The binder, a nanobody, covers a patch of helix, strand and loop on its target, a glutaredoxin domain-containing protein from the CS clade. Leucine, isoleucine and valine give this surface a hydrophobic part, flanked by polar and charged side chains.

Target sequence: MALRCNMRPVSAATTSRRSAIAVTKPASVSRNFAVRVSASAGPVNGMSPELKKSIDDLIATNKIVVFMKGTRQFPMCGFSNTVVQILNVMEVPYQTVNILEDDAVRSGMKEYSQWPTFPQVYINGEFFGGCDIMIEAYQSGELKEQLEIALNS

Starting binder sequence: QVQLQESGGGLVQAGGSLRLSCTASGRIFLLPTMGWFRQAPGKDREFVAAINWEDGSTDNAGSVKGRFTISRDNAKNTVYLQMNSLKPEDTAVYYCAAAYYGYTTEESKYKYWGQGTQVTVSS

This is the structural model for those sequences.
């Protein structure tokens, strides 16, 4: 049985998102997407104020939160499974949310993050990326650095 | 919005057993930690036990270690407190609570609370 998620159409091809990384000099051109989609914005289209507040609280309270298909014990999508496996290997505490539990959460998180697919990883209150970003960051060593910063802050 | 409902309290003889239940409604899956607290007459509310919904990890206060067991049934959105070898000192109102923290024993970190259920242990 294929535990395939319905996404990743462009994954690696767009990962560099610009040398925008190099261009994300702090103030001028940022990876708007990566920096500003966390808990900072006002109302989220398609998400009730009550749900938004709950999501904001969860993300702000825990250093690492993953919105995924399935549970950490039983991921239901290969991309979600990969993210869990990476985090397990790194032996860091994290919380997961099974977006299959609630359609409002599933659809609302796409608007909340401005990212159309799952998994969605939040680190230190900010959207970090999906499966492909996690794989790249893990393989390059960047993920270890980011997690050490988050866990020691 | 989450609502918590305790049940299972009552009068029991010392040395006996009782099982409390806490049923959650709403989006409890957004709240990693459930806990039990208790408040005896004239005393501050104190931590009893906690469980994480996802990995099932638990923690118990030292005063109840070995006698109380917290557990969960995710299908029923219910957390249980099995209380064995009860003592008169366990007489209290027991409260169920939920927190956004992945783990905490601190009362102030728990966001949602049930109404409480009375447990009275007679000698």
């Amino acid at each position: 049985m294929a535990l395939r998620c319905n996404m990743r159409p462009v994954s690696a091809a767009t990962t560099s998102r610009r040398s925008a990384i190099a261009v994300t000099k702090p103030a001028s051109v940022s990876r708007n997407f990566a920096v500003r989609v966390s808990a900072s914005a006002g109302p989220v289209n398609g998400m009730s104020p009550e749900l938004k507040k709950s999501i904001d609280d969860l993300i702000a309270t825990n250093k690492i939160v993953v919105f995924m298909k399935g549970t950490r014990q039983f991921p239901m999508c290969g991309f979600s499974n990969t993210v869990v496996q990476i985090l397990n290997v790194m032996e860091v505490p994290y919380q997961t949310v099974n977006i299959l539990e609630d359609d409002a959460v599933r659809s609302g998180m796409k608007e909340y993050s401005q990212w159309p697919t799952f998994p969605q990883v939040y680190i230190n209150g900010e959207f970090f990326g999906g499966c492909d970003i996690m794989i790249e960051a893990y393989q390059s060593g960047e993920l270890k650095e980011q997690l050490e910063i988050a866990l020691n802050s | 919005q989450v609502q918590l409902q305790e049940s299972g309290g009552g009068l029991v003889q010392a040395g006996g057993s009782l099982r409390l239940s806490c049923t959650a409604s709403g989006r409890i899956f957004l709240l990693p930690t459930m806990g039990w607290f208790r408040q005896a007459p004239g005393k501050d509310r104190e931590f009893v036990a906690a469980i994480n919904w996802e990995d099932g990890s638990t923690d118990n206060a030292g005063s109840v270690k070995g006698r109380f067991t917290i557990s969960r049934d995710n299908a029923k959105n219910t957390v249980y407190l099995q209380m064995n070898s009860l003592k008169p000192e366990d007489t209290a109102v027991y409260y169920c609570a939920a927190a956004y923290y992945g783990y905490t024993t601190e009362e102030s970190k728990y966001k949602y609370w049930g109404q409480g259920t009375q447990v009275t242990v007679s000698s």

Residues are numbered sequentially along each chain, without an antibody numbering scheme. All structures and outcomes described here are computed predictions, and none has been measured.

At the start, binder Arg27 in CDR1 forms a salt bridge with target Asp102, while binder Phe29, Leu30 and Pro32 together cover target Ile55, Leu58, Val97 and Val105. In CDR2, Asn52 and Glu54 hydrogen-bond to the target strand at Gln95 and Thr96. In CDR3, Tyr100 lies along the target helix from Ser54 to Thr61, and the backbones of Tyr100 and Gly102 bond to target Asn62. Each mutant is made from the running best, initially this design, and its replacements are kept only if it ranks higher.

## Mutant 1

With p.Glu54Tyr and p.Gly102Asn, the complex is likely far looser than with the running best. Binder Glu54 had touched target Arg72 and bonded to Thr96, and binder Gly102 had bonded to target Asn62. The mutant cannot be placed reliably on the target, and neither replacement can be singled out.

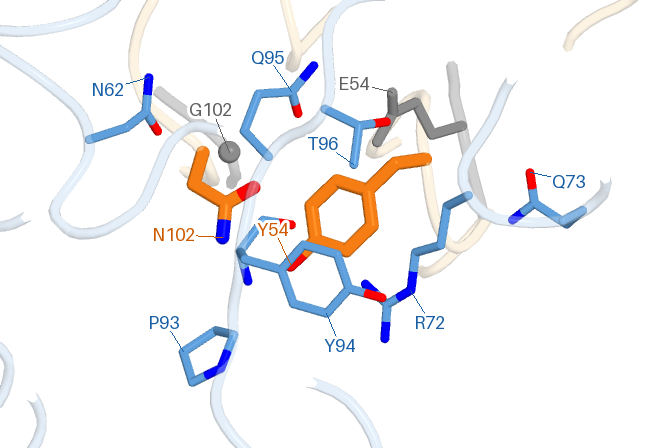
Replacements p.Glu54Tyr and p.Gly102Asn, with old side chains gray, new ones orange, and target residues including Asn62, Arg72 and Thr96 blue. Throughout, dashed lines are the polar contacts of just the one model drawn; a bond that most other predictions lack is treated as absent in the text.

## Mutant 2

The variant with p.Phe29Leu and p.Tyr112Gly is set against the running best, and its predicted binding is far inferior. Binder Phe29 had rested against target Val97, Glu101, Asp102 and Val105, whereas binder Tyr112 only grazed target Ser54. No dependable binding geometry emerges; lost packing or a more flexible CDR3 could be responsible.

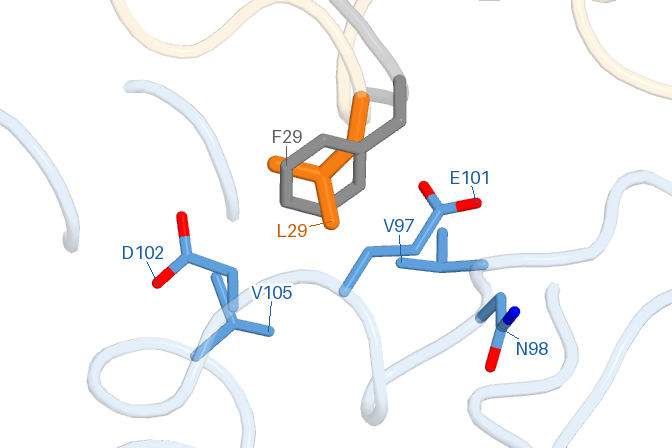
Replacement p.Phe29Leu beside target Val97, Glu101, Asp102 and Val105.

## Mutant 3

If p.Leu30Pro and p.Gly102Glu were made, binding would probably be severely compromised. The mutant's position on the target is uncertain. Proline may distort CDR1 and give up the leucine's contacts with target Ile55 and Val97, while glutamate adds bulk and charge near target Asn62.

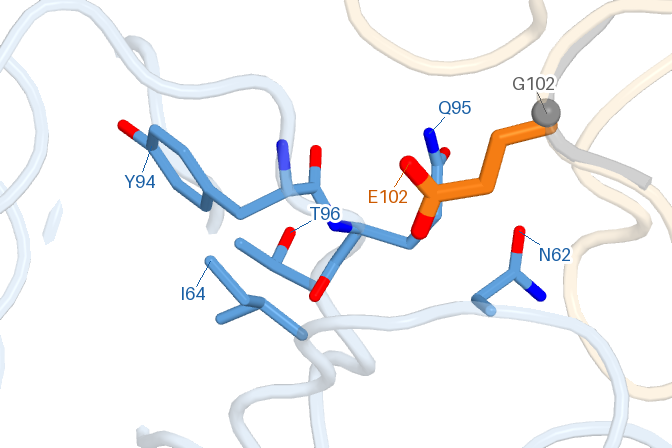
Replacement p.Gly102Glu, laid onto the earlier design's pose, near target Asn62, Tyr94 and Gln95.

## Mutant 4

For p.Phe29Met with p.Pro32Thr, predicted binding moves sharply downward. Methionine only brushes target Val97, Glu101 and Asp102, which the phenylalanine had covered. Threonine exchanges the proline's contacts with target Leu58 and Gln95 for a hydrogen bond to Asn62, and binder Arg27 loses its packing against target Asp102. The new bond apparently cannot offset looser CDR1 packing.

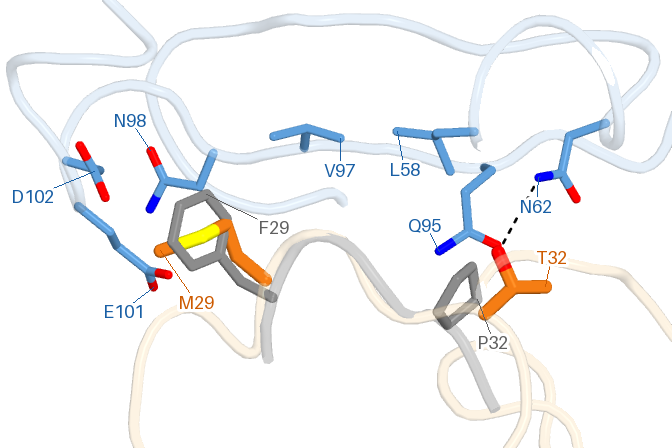
Replacements p.Phe29Met and p.Pro32Thr with target Leu58, Asn62, Val97 and Asp102.

## Mutant 5

The binder bearing p.Pro32Leu and p.Tyr101Lys is predicted to engage the target far less tightly than the running best does. The proline had sat against target Leu58 and Gln95, and the tyrosine against target Thr61. No trustworthy arrangement is obtained, and this pair alone cannot show which replacement is costly.

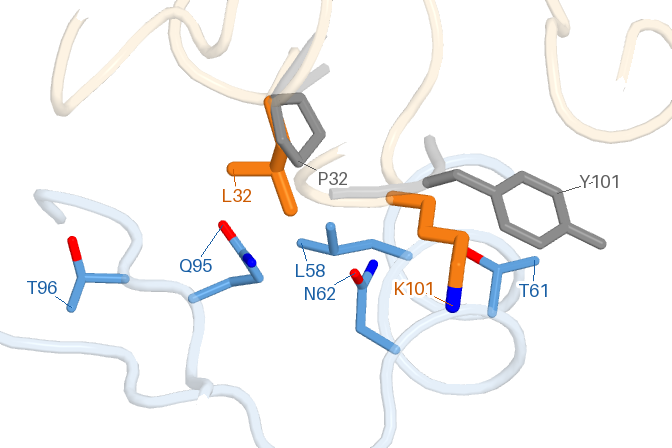
Replacements p.Pro32Leu and p.Tyr101Lys with target Leu58, Thr61 and Gln95.

## Mutant 6

The p.Pro32Ile variant shows greatly reduced predicted binding. Isoleucine is chemically a reasonable partner for target Leu58, yet the binder finds no well-defined placement. In this version of CDR1, the compact shape or backbone restraint of proline may be needed.

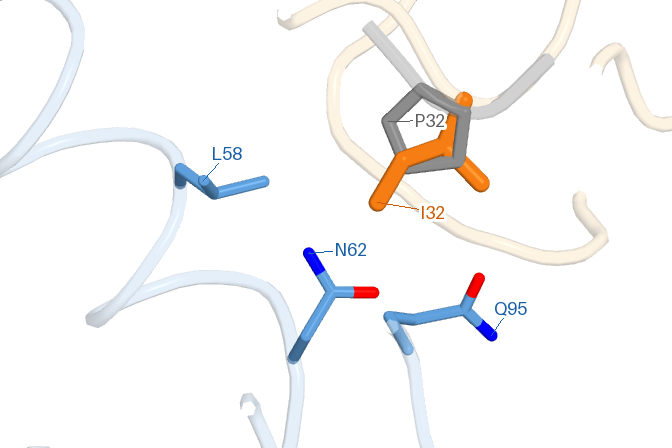
Replacement p.Pro32Ile near target Leu58, Asn62 and Gln95.

## Mutant 7

With p.Pro32Leu and p.Tyr112Leu, the complex is likely much looser than with the running best. New contacts cannot be assigned with confidence. Binder Tyr112 had only skimmed target Ser54, so suspicion falls on the loss of proline beside target Leu58, although a structural role for the tyrosine remains possible.

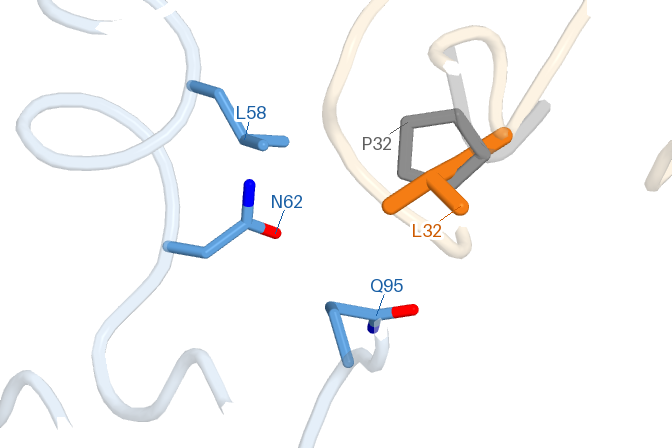
Replacement p.Pro32Leu beside target Leu58, Asn62 and Gln95.

## Mutant 8

Set against the running best, the variant with p.Phe29Lys and p.Pro32Leu is computed to be a far inferior binder. Its docking is unresolved. Lysine brings a charge to where the ring had met target Val97 and Val105, but leucine at binder position 32, present in earlier failures, might suffice to explain the loss.

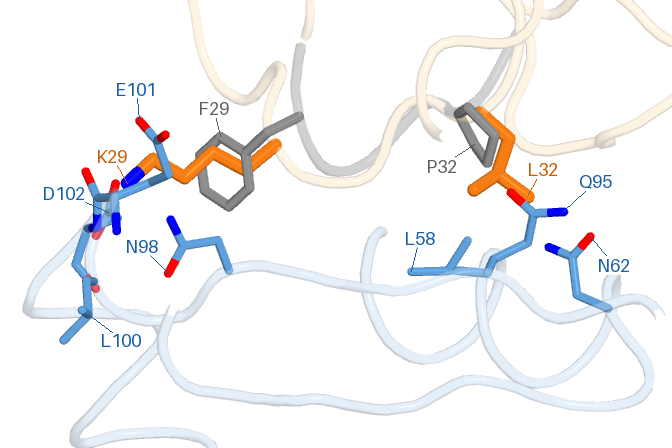
Replacements p.Phe29Lys and p.Pro32Leu, laid onto the earlier design's pose, with target Leu58, Gln95, Glu101 and Asp102.

## Mutant 9

Making p.Gly102Leu and p.Tyr112Gln would probably impair binding severely. No credible complex is obtained. Glycine may allow the binder backbone to approach target Asn62 in a way that larger residues hinder, but each replacement of it so far has come with a second change.

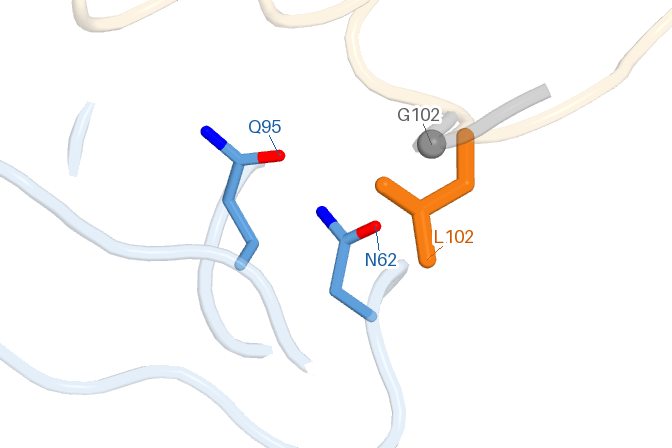
Replacement p.Gly102Leu next to target Asn62 and Gln95.

## Mutant 10

For p.Tyr101Lys alone, the direction of predicted binding is upward, and this mutant becomes the running best. Tyrosine had leaned on target Thr61, whereas lysine makes only glancing contact with target Thr61 and Asn62, so the contacts do not explain the gain. The result points to p.Pro32Leu as the likely liability in mutant 5.

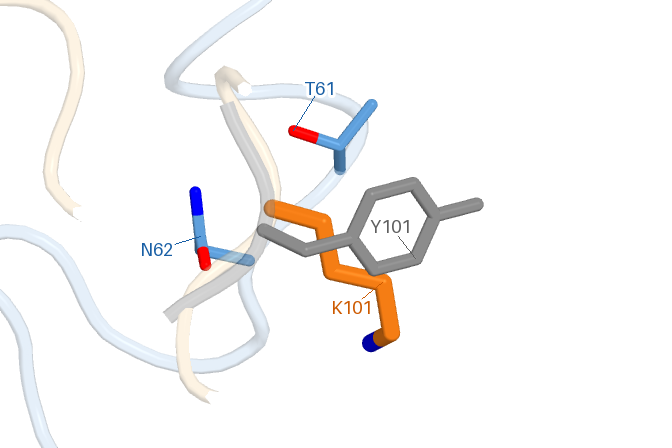
Replacement p.Tyr101Lys beside target Thr61 and Asn62.

## Mutant 11

The binder bearing p.Pro32Ile, now alongside Lys101, is expected to engage the target far less tightly than the running best does. Isoleucine keeps the proline's contacts with target Leu58 and Gln95, but binder Arg27 no longer packs against target Asp102. The cost may therefore arise from a shift elsewhere in CDR1.

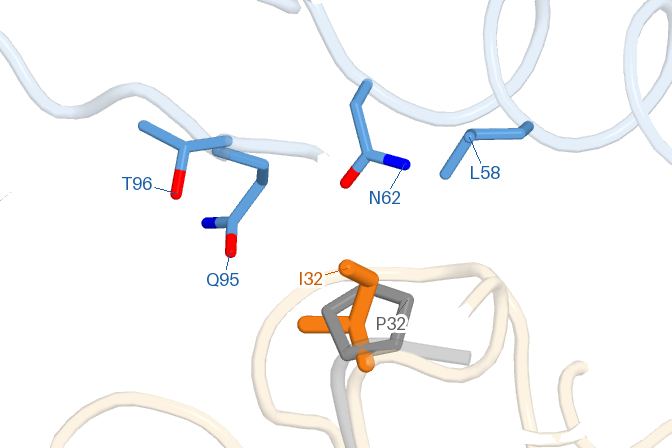
Replacement p.Pro32Ile with target Leu58, Asn62, Gln95 and Thr96.

## Mutant 12

The variant with p.Phe29Val and p.Glu54Ser shows improved predicted binding, and both replacements are carried forward. Valine touches the phenylalanine's former partners only lightly, but neighboring binder Leu30 gains contacts with target Ser54 and Val105. The new serine gives up the glutamate's contact with target Arg72, which binder Asp55 takes over, and hydrogen-bonds to target Gln95, the Thr96 backbone and, through its own backbone, Gln73. Smaller side chains may let both loops settle closer, though their separate contributions are unknown.

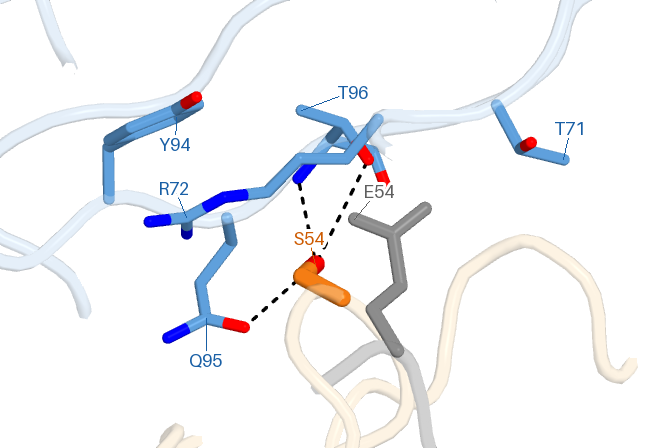
Replacement p.Glu54Ser near target Arg72, Gln95 and Thr96.

## Mutant 13

With p.Asp55Thr and p.Tyr100Leu, the complex is likely looser than with the running best. Threonine stays against target Arg72 and adds a backbone bond to Gln73. Leucine touches target Asp57 and Thr61 and keeps the backbone bond to Asn62, but lacks the tyrosine's hydrogen bond to target Ser54 and its packing against Ser54 and Leu58. That thinner coverage of the helix is a plausible cause, though it is not isolated.

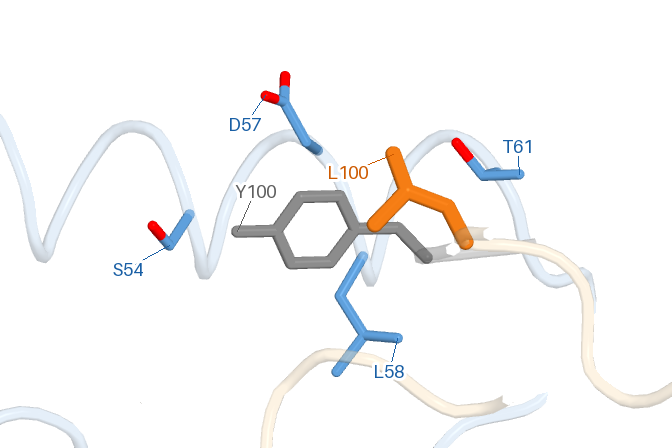
Replacement p.Tyr100Leu with target Ser54, Asp57, Leu58 and Thr61.

## Mutant 14

When the p.Tyr100Asp variant is compared with the running best, its modelled binding is far inferior. The binder has no reliable placement. Aspartate is probably too short to cover the helix as tyrosine does, and its charge may be repelled by target Asp57.

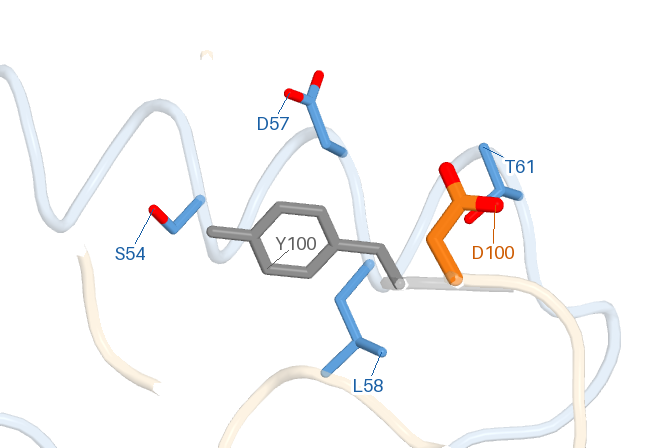
Replacement p.Tyr100Asp with target Ser54, Asp57, Leu58 and Thr61.

## Mutant 15

If p.Lys101Thr were made, binding would probably be greatly weakened. Threonine sits more firmly against target Thr61 than lysine does, yet binder Asn52 and Ser54 lose their hydrogen bonds to target Gln95, and the serine also loses its bond to the target Thr96 backbone. Despite some new contacts elsewhere, the binder seems to shift at the expense of its hold on the strand.

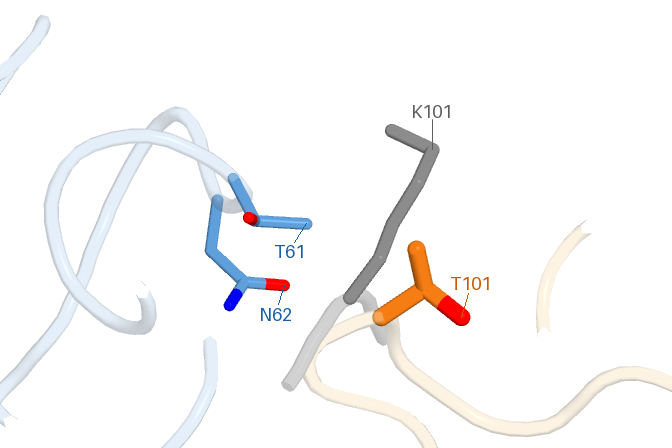
Replacement p.Lys101Thr beside target Thr61 and Asn62.

## Mutant 16

For p.Asp55Val, predicted binding moves steeply downward. Valine still touches target Arg72 but cannot complement its positive charge, which may account for the drop. Binder Ser54 also loses its bond to target Gln95, and binder Tyr103 its contact with target Pro93.

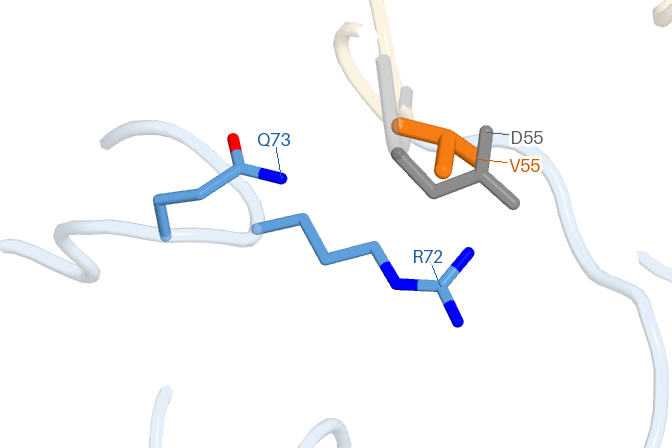
Replacement p.Asp55Val next to target Arg72 and Gln73.

## Mutant 17

The binder bearing p.Ile28Thr and p.Pro32Ile is predicted to engage the target more tightly than the running best does, and takes its place. Binder position 28 has no lasting target contact before or after, and Ile32 meets target Leu58 and Gln95 as proline did. Binder Val29 now rests against target Val105, while some CDR2 and CDR3 contacts with target Gln95, Thr61 and Pro93 lapse. These changes do not clearly explain the gain. Since p.Pro32Ile failed alone in mutants 6 and 11, it may be accommodated by Thr28, by the previously acquired Val29 and Ser54, or by their combination.

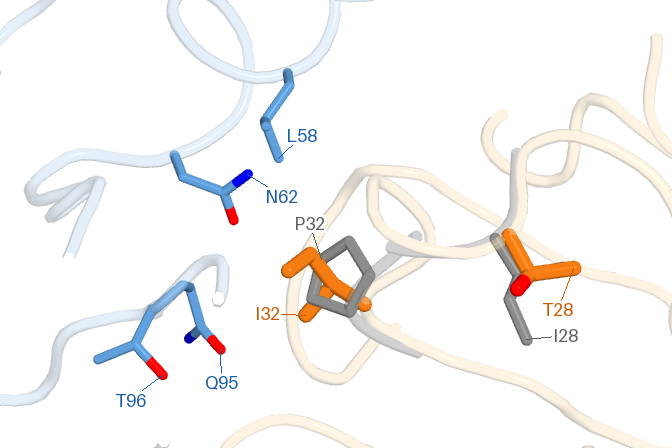
Replacements p.Pro32Ile and p.Ile28Thr, with target Leu58, Asn62, Gln95 and Thr96.

## Mutant 18

The variant with p.Arg27Phe and p.Gly102Ala shows greatly reduced predicted binding. Phenylalanine lies against target Glu50 and Leu51 but forfeits the salt bridge to Asp102. Alanine keeps the backbone bond to target Asn62 and adds contact with Gln95. Binder Val29 gains packing, but hydrogen bonds from binder Ser54 to target Thr96 and from binder Lys101 to the target Thr61 backbone disappear. The lost salt bridge is a likely cause, although alanine may contribute.

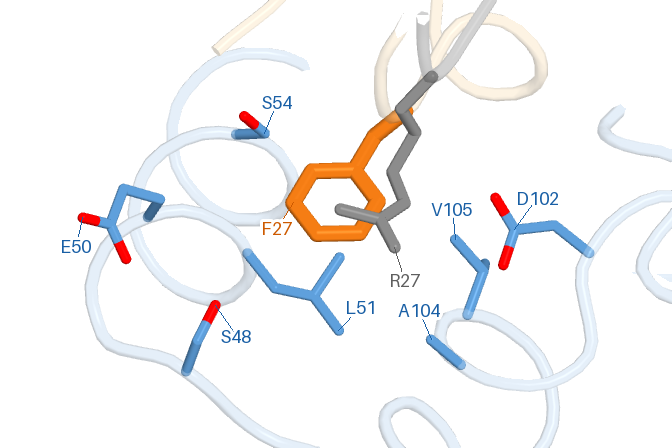
Replacement p.Arg27Phe near target Glu50, Leu51 and Asp102.

## What the target favors

The best design overall is mutant 17, which carries p.Ile28Thr, p.Phe29Val, p.Pro32Ile, p.Glu54Ser and p.Tyr101Lys. It is predicted to bind far better than the starting design, with a confidently modelled interface.

Final binder sequence: QVQLQESGGGLVQAGGSLRLSCTASGRTVLLITMGWFRQAPGKDREFVAAINWSDGSTDNAGSVKGRFTISRDNAKNTVYLQMNSLKPEDTAVYYCAAAYKGYTTEESKYKYWGQGTQVTVSS

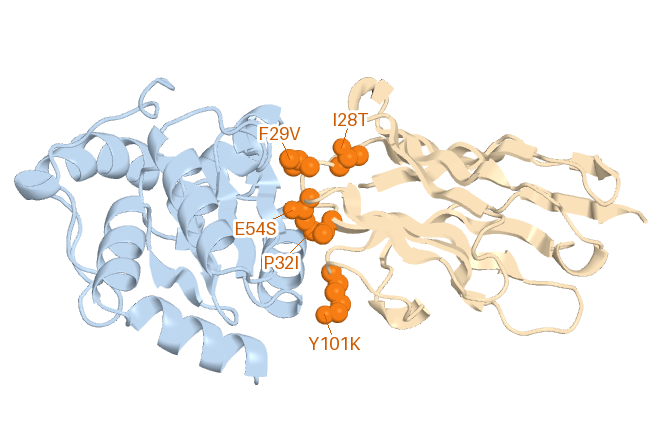
The whole final complex, with the target pale blue, the binder pale orange and side chains that differ from the start as orange spheres.

In CDR1, the predictions favor arginine at position 27 to pair with target Asp102, followed by aliphatic Val29, Leu30 and Ile32 over target Ile55, Leu58, Val97 and Val105. Position 32 depends on context: proline is preferred in the original loop, and isoleucine succeeds only in the design that also has Thr28, Val29 and Ser54.

In CDR2, they favor small polar residues, Asn52 and Ser54, bonding to target Gln95 and Thr96, with acidic Asp55 beside target Arg72. In CDR3, they favor Tyr100, whose ring and hydroxyl suit the target helix, lysine over tyrosine or threonine at 101 near target Thr61, and Gly102 with its backbone bonded to target Asn62.

The clearest binder residues to avoid are aspartate at 100, valine at 55 and threonine at 101. Leucine at 32 and replacements of Arg27, Leu30, Gly102 or Tyr112 also fare poorly, though only paired changes support this. Added local packing is not favored when it comes with the loss of the salt bridge or of hydrogen bonds to the target strand.